User: What chemical problem does this site on a bacterial MbtH-like domain-containing protein pose for an antibody Fv?

Expert: It mixes exposed aromatic and aliphatic side chains with acidic ones, across strands, helices and loops. A binder has to cover greasy surface without stranding polar groups. All structures and binding effects here are inferred by computation, not measured.

User: The target sequence is: MDENTRYQVLRNDEDQYSLWPADVDVPAGWQAVGKEGTEAECSAYVDEVWTDMRPRSLRERMENAEA

The starting Fv, numbered sequentially along each chain, is: VH: QVQLQQSGAELARPGASVKLSCKASGYDISVGLIQWLKQRPGQGLEWIGAIRLSSGKEKFTQKFKDKATLTADKSSTTAYMQLSSLASEDSAVYYCARHSYSPNSIDYWGQGTTLTVSS VL: QAVVTQESALTTSPGETVTLTCRSSTGAVASSIFANWVQEKPDHLFTGLIGGFFIRIPGVPARFSGSLIGDKAALIITGAQTEDEAIYFCALELSNHSVFGGGTKLTVL

This is the structural model for those sequences.
């Protein structure tokens, strides 16, 4: 709730996203995407880019089954 | 503090429609989305769909794609779910809950709305 | 279709450590599958406890923690309190949506 807290957006190899404090080391398995800002700004970014929250590997398996 | 306030109990006849509401307060609505869940007596929770209040974008399971319509009023920070062509199996308690991106959690829940469909 | 299985009931005592588990019918619960734990108290009072990657939701007591144990997600209550008597749901991201377990009724005697 504190808008002074800075966040960064992380993405993993499954195309999943999370908000992470900008001054805390990025955990293993995650990569910064280059978006930083307030919680609201980072959440708005994730809202735009992450529309299917399933792990990528599950999405691909389901898409292959439909083909 | 984050609150999700749901509309009151509904009594409906088969074939009718009802519109349930979920008013969000105490947070920036760009933080995640509102999910809707169904709980019938003696059954677990069943995920219906979700909507991003800030954009109005929605998604459903295949089961509910033709049963439920989700809308949002950004100015009143309220999510709506309309259930159509009501039948006895639609009798349930319906919840809204927030899905937050930090830490990608289902964190705050509404109090539930009981729908009774009776002939 | 994916099924999430939890113990139907567990009994513990104040001060004990109790572990609730959450199994997926689709296989082992991997770290890439987000697990959420939610508490239900009487009169439909639902509260989120643990979010993705075993993160305690703000305001949740430190005695609650999430982990992977073998091929299952787990909720661990270290030093259970009488107020922890509740139903605990697990939700796993196994579909394009959350899939909930049937809930575990925890009794604290």

What does the first trial, heavy serine 102 to leucine, do?

Expert: It ranks lower. Heavy Ser102, in CDR-H3, rests against target Leu19. With leucine there, no reliable pose emerges, so contacts cannot explain the result.

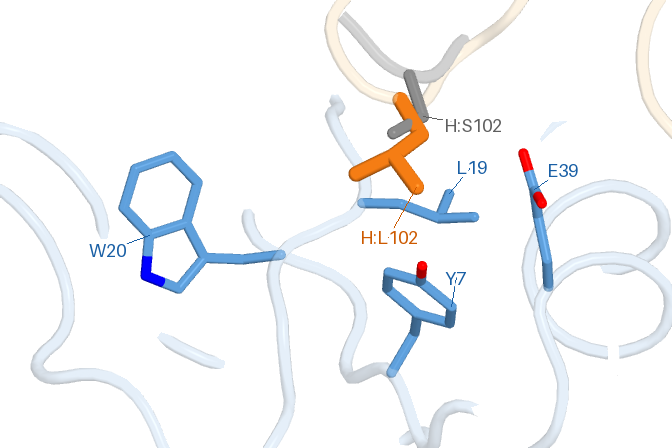
Heavy serine 102 to leucine near target Tyr7, Leu19, Trp20 and Glu39, with the old side chain gray, the new one orange and target residues blue. Each close-up shows one of several predicted models, with close polar atoms joined by dashes; some don't hold up in repeat predictions, and the text doesn't count them.

User: What about heavy proline 103 to tyrosine with light serine 31 to threonine?

Expert: The pair ranks higher and becomes the parent sequence. Neither original residue holds a steady contact. Heavy Tyr103 lies against target Trp20 and Pro21, and its backbone hydrogen-bonds to target Ser18, while light Thr31 only grazes target Ala28 and Trp30. The new ring packing is a plausible cause, though neither mutation is tested alone.

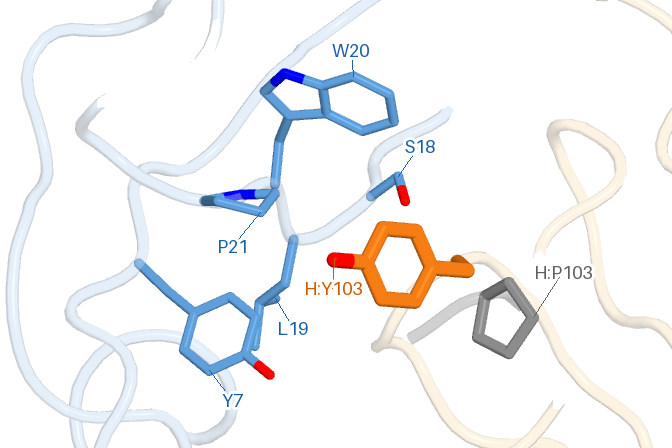
Heavy proline 103 to tyrosine near target Ser18, Trp20 and Pro21.

User: And heavy tyrosine 101 to arginine?

Expert: It ranks far lower. Heavy Tyr101 pairs its backbone with the target strand at Leu19, packs against target Ser43, Val46, Asp47 and Trp50, and hydrogen-bonds to Asp47. Arginine keeps the backbone bonds and Trp50 and forms a salt bridge with Asp47, but leaves Ser43 and Val46 as the pose shifts. Charge apparently cannot replace the ring's fit against this helix.

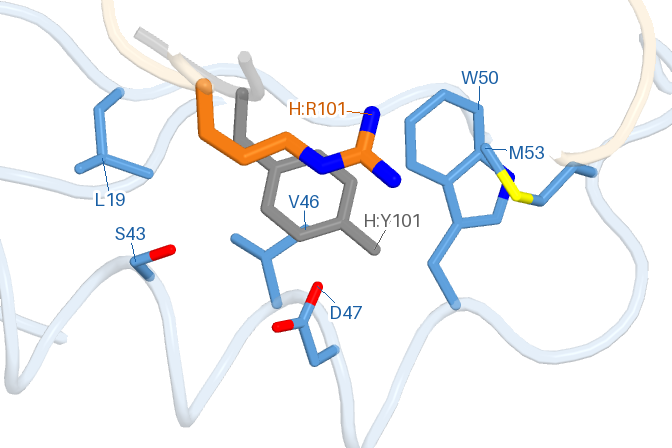
Heavy tyrosine 101 to arginine near target Ser43, Val46, Asp47 and Trp50.

User: How does heavy lysine 59 to methionine fare?

Expert: That mutation is expected to hurt. Either side chain at this CDR-H2 position touches target Met53, so the contacts do not reveal why removing the charge is unfavorable.

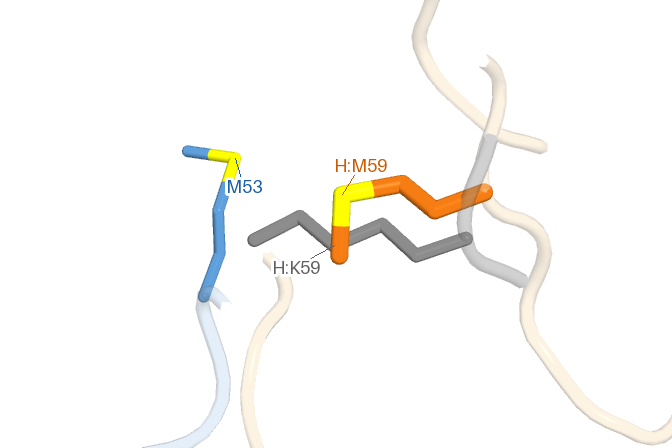
Heavy lysine 59 to methionine beside target Met53.

User: What does heavy serine 102 to leucine do in the current parent sequence?

Expert: Here it ranks higher and is kept. Serine's hydrogen bond to target Glu39 gives way to hydrophobic packing on target Tyr7 and Leu19. The pose shifts, bringing light Phe34 onto target Gln16 and breaking the hydrogen bonds of heavy Arg52 and Ser54. Since the same mutation ranks lower in the starting design, its value depends on context, perhaps on the neighboring heavy Tyr103.

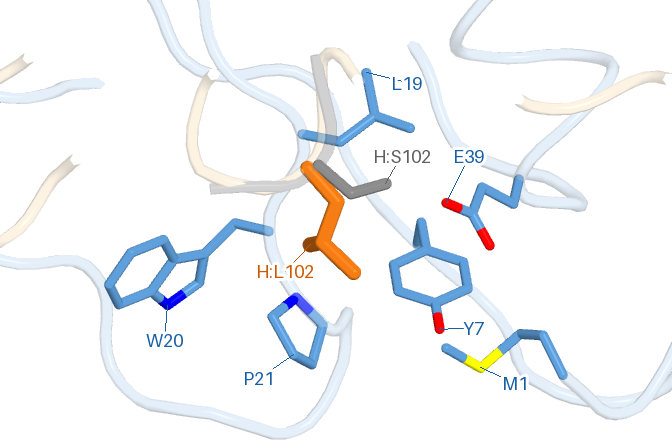
Heavy serine 102 to leucine near target Tyr7, Leu19 and Glu39.

User: What happens with heavy asparagine 104 to histidine?

Expert: It is expected to help, and joins the parent sequence. Both residues hydrogen-bond to the backbone of target Tyr17 and touch target Trp50, but histidine also packs on target Ser18. Its ring seems to add surface while preserving the polar bond. Nearby, heavy Ser100 gains a hydrogen bond to target Glu39.

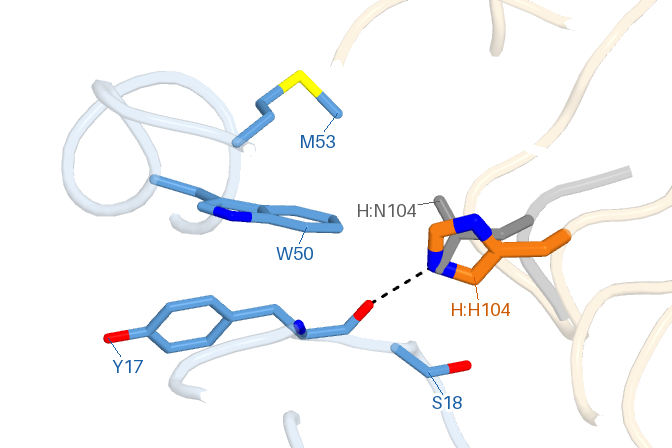
Heavy asparagine 104 to histidine near target Tyr17, Ser18 and Trp50.

User: And light phenylalanine 34 to isoleucine?

Expert: The design ranks lower. Both side chains at this CDR-L1 position meet target Gln16 and Trp30. A flat ring may suit the tryptophan better than a branched chain does, but the contacts alone do not show that.

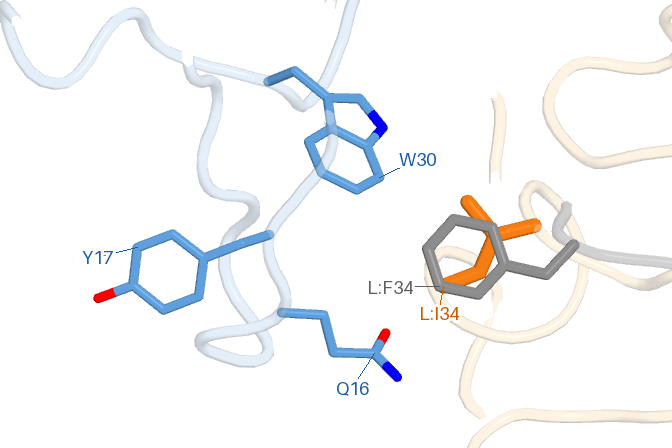
Light phenylalanine 34 to isoleucine near target Gln16 and Trp30.

User: What about light isoleucine 33 to serine?

Expert: The ranking is essentially unchanged, and the parent sequence stays. Neither residue steadily touches the target, which probably explains the indifference.

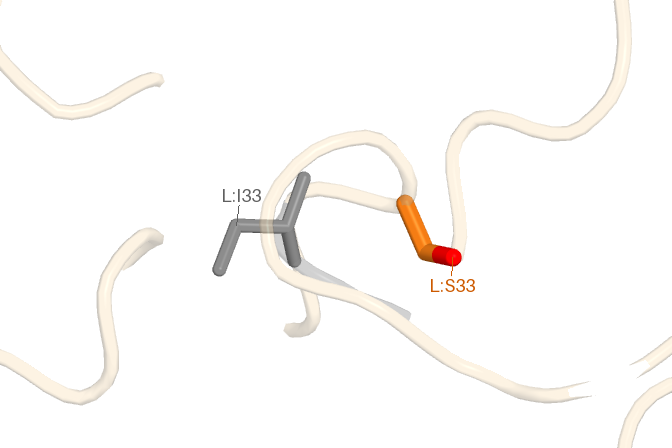
Light isoleucine 33 to serine, with no target residue close enough to draw.

User: How do heavy tyrosine 101 to phenylalanine and heavy tyrosine 103 to aspartate do together?

Expert: They rank far lower. Lacking the hydroxyl, heavy Phe101 has no hydrogen bond to target Asp47, and it also loses target Ser43, Val46 and the backbone pairing with Leu19. Heavy Asp103 abandons target Trp20 and Pro21, a nonpolar surface poorly suited to a charge. The pose shifts, and the cost cannot be divided between the mutations.

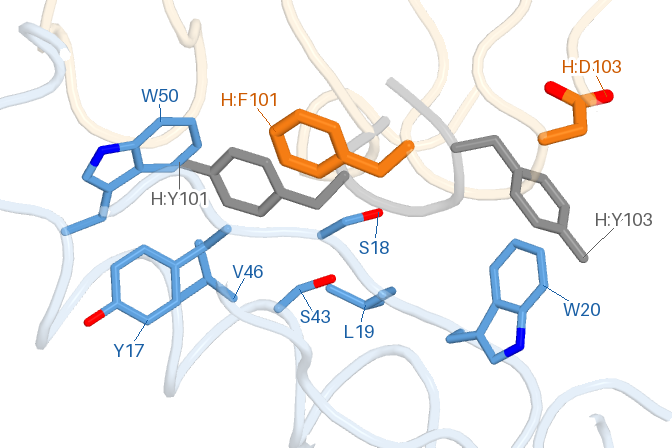
Heavy tyrosine 101 to phenylalanine and tyrosine 103 to aspartate near target Ser18, Leu19, Trp20 and Trp50.

User: And light serine 95 to leucine with light asparagine 96 to serine?

Expert: The pair ranks about level with the parent sequence and is not kept. Before and after, light position 95 touches target Arg54 and light position 96 touches target Met53. This CDR-L3 edge appears tolerant.

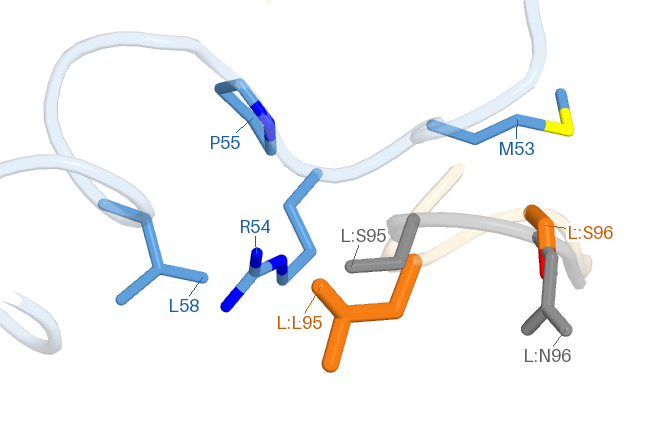
Light serine 95 to leucine and asparagine 96 to serine near target Met53 and Arg54.

User: What does heavy tyrosine 101 to glycine do?

Expert: It is expected to hurt greatly. The backbone bonds to target Ser18 and Leu19 survive, but the packing on target Ser43, Val46 and Trp50 disappears, along with the hydrogen bond to Asp47. Backbone pairing alone therefore seems insufficient.

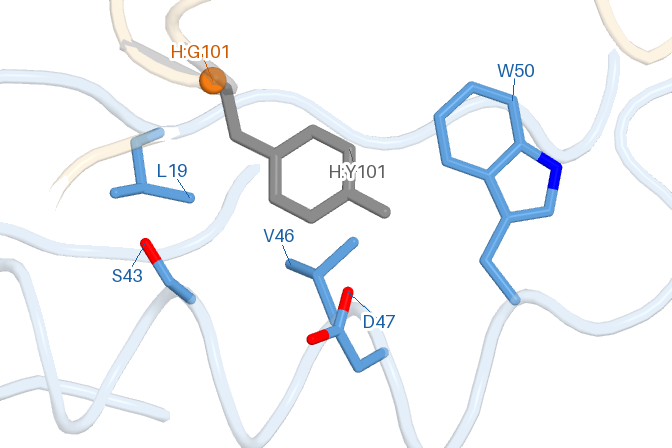
Heavy tyrosine 101 to glycine near target Leu19, Ser43, Val46, Asp47 and Trp50.

User: What about heavy leucine 102 to arginine with light phenylalanine 53 to methionine?

Expert: This combination ranks far lower. Heavy Arg102 gains a salt bridge with target Glu39 but loses target Leu19. Light Phe53, in CDR-L2, covers target Ser18, Trp20, Pro27 and Trp30, whereas methionine makes no lasting contact. The pose shifts, and either loss of hydrophobic packing could be responsible.

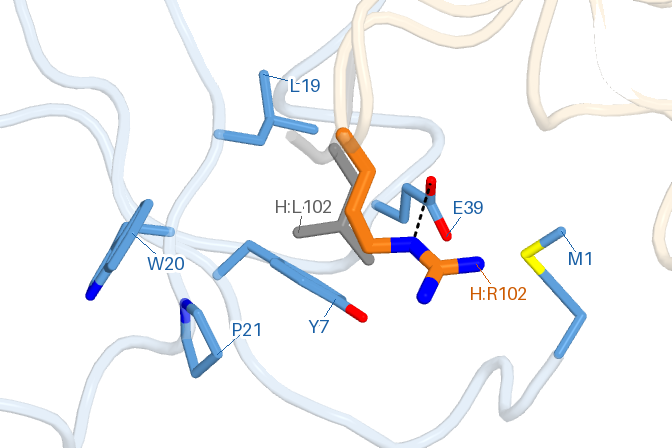
Heavy leucine 102 to arginine near target Tyr7, Leu19 and Glu39.

User: And heavy leucine 33 to tryptophan with heavy serine 100 to threonine?

Expert: Together they rank higher, giving a new parent sequence. Heavy Trp33 brushes target Met53, where leucine has no steady contact, and heavy Thr100 trades serine's hydrogen bond to target Glu39 for a faint touch. The benefit may be indirect, through CDR-H2: heavy Arg52 now packs on target Asp47, heavy Lys57 hydrogen-bonds to that residue's backbone, and heavy Lys59 meets target Met53. Neither mutation can be credited alone.

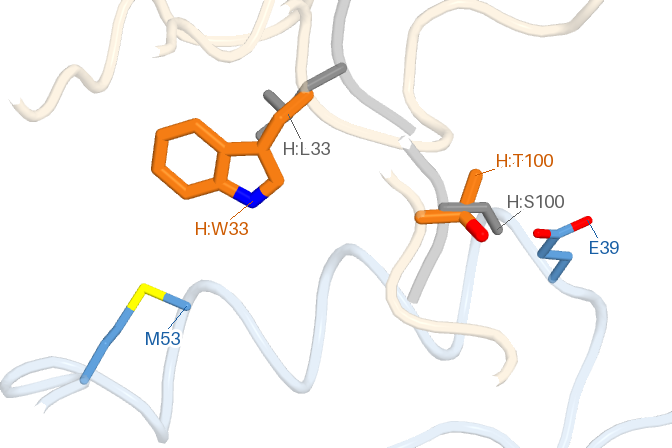
Heavy leucine 33 to tryptophan and serine 100 to threonine near target Glu39 and Met53.

User: How about heavy leucine 102 to isoleucine with light phenylalanine 34 to tyrosine?

Expert: The result ranks far lower. Heavy Ile102 still meets target Tyr7, Leu19 and Glu39, and light Tyr34 still meets target Gln16 and Trp30. Heavy Lys59 loses target Met53, but that hardly explains so large a drop. Altered branching or the added hydroxyl might fit poorly.

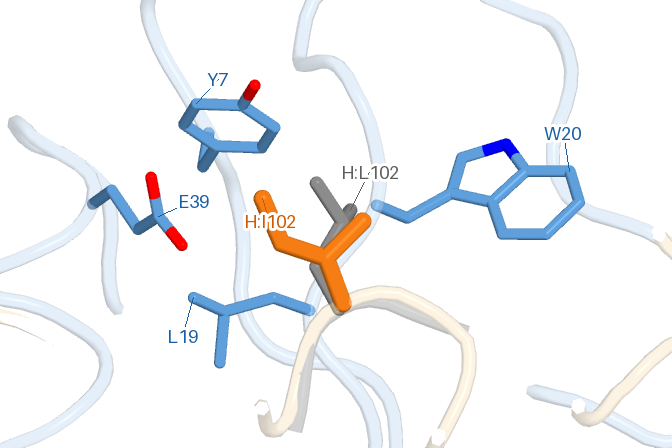
Heavy leucine 102 to isoleucine near target Tyr7, Leu19 and Glu39.

User: And heavy valine 31 to arginine with heavy tyrosine 101 to glutamine?

Expert: These are expected to hurt a great deal. Heavy Arg31, in CDR-H1, forms a salt bridge with target Glu39 but gives up valine's contact with target Ala40. Heavy Gln101 hydrogen-bonds to target Ser43 and Asp47 and keeps Val46, yet loses Trp50. Losing the ring would fit the earlier trials at this position, though arginine may contribute.

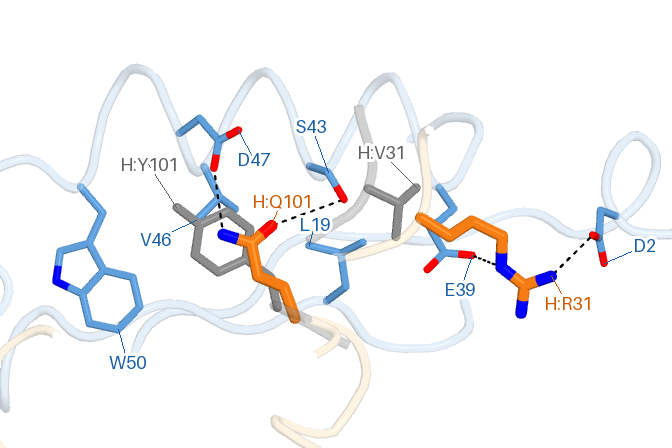
Heavy valine 31 to arginine and tyrosine 101 to glutamine near target Glu39, Ser43, Asp47 and Trp50.

User: Which design is best overall?

Expert: The one carrying heavy Trp33, Thr100, Leu102, Tyr103 and His104, plus light Thr31. It ranks far higher than the start, and its interface is confidently predicted.

Its sequence is: VH: QVQLQQSGAELARPGASVKLSCKASGYDISVGWIQWLKQRPGQGLEWIGAIRLSSGKEKFTQKFKDKATLTADKSSTTAYMQLSSLASEDSAVYYCARHTYLYHSIDYWGQGTTLTVSS VL: QAVVTQESALTTSPGETVTLTCRSSTGAVATSIFANWVQEKPDHLFTGLIGGFFIRIPGVPARFSGSLIGDKAALIITGAQTEDEAIYFCALELSNHSVFGGGTKLTVL

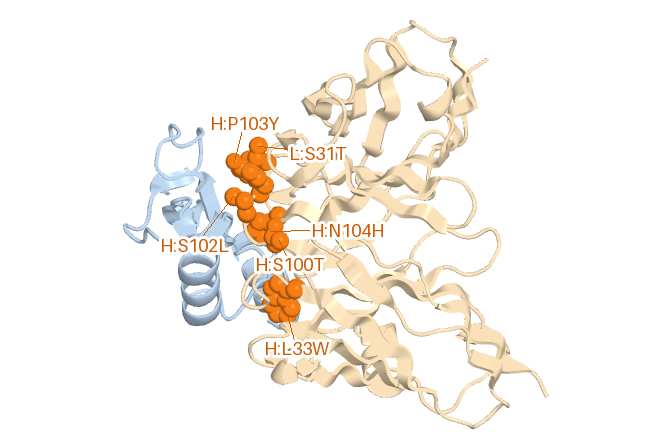
The final complex, with the target pale blue, the binder pale orange and side chains that differ from the start as orange spheres.

User: So what does this target want from a binder?

Expert: The predictions favor a CDR-H3 that bonds to the target strand from Tyr17 to Leu19 and fills the surface on either side. Heavy 101 wants tyrosine, packing on target Val46 and Trp50 while hydrogen-bonding to Asp47. Heavy 103 suits a ring over target Trp20 and Pro21, and with that present, heavy 102 suits leucine against target Tyr7 and Leu19. Heavy 104 favors histidine, combining packing with a bond to the target backbone.

Around this core, the predictions favor keeping light Phe34 and Phe53 against target Trp30, and heavy Arg52, Lys57 and Lys59 near target Asp47 and Met53. Light 33, 95 and 96 appear more forgiving. Avoid replacing heavy Tyr101, trading packing for salt bridges to target Glu39 or Asp47, or assuming that similar side chains are interchangeable.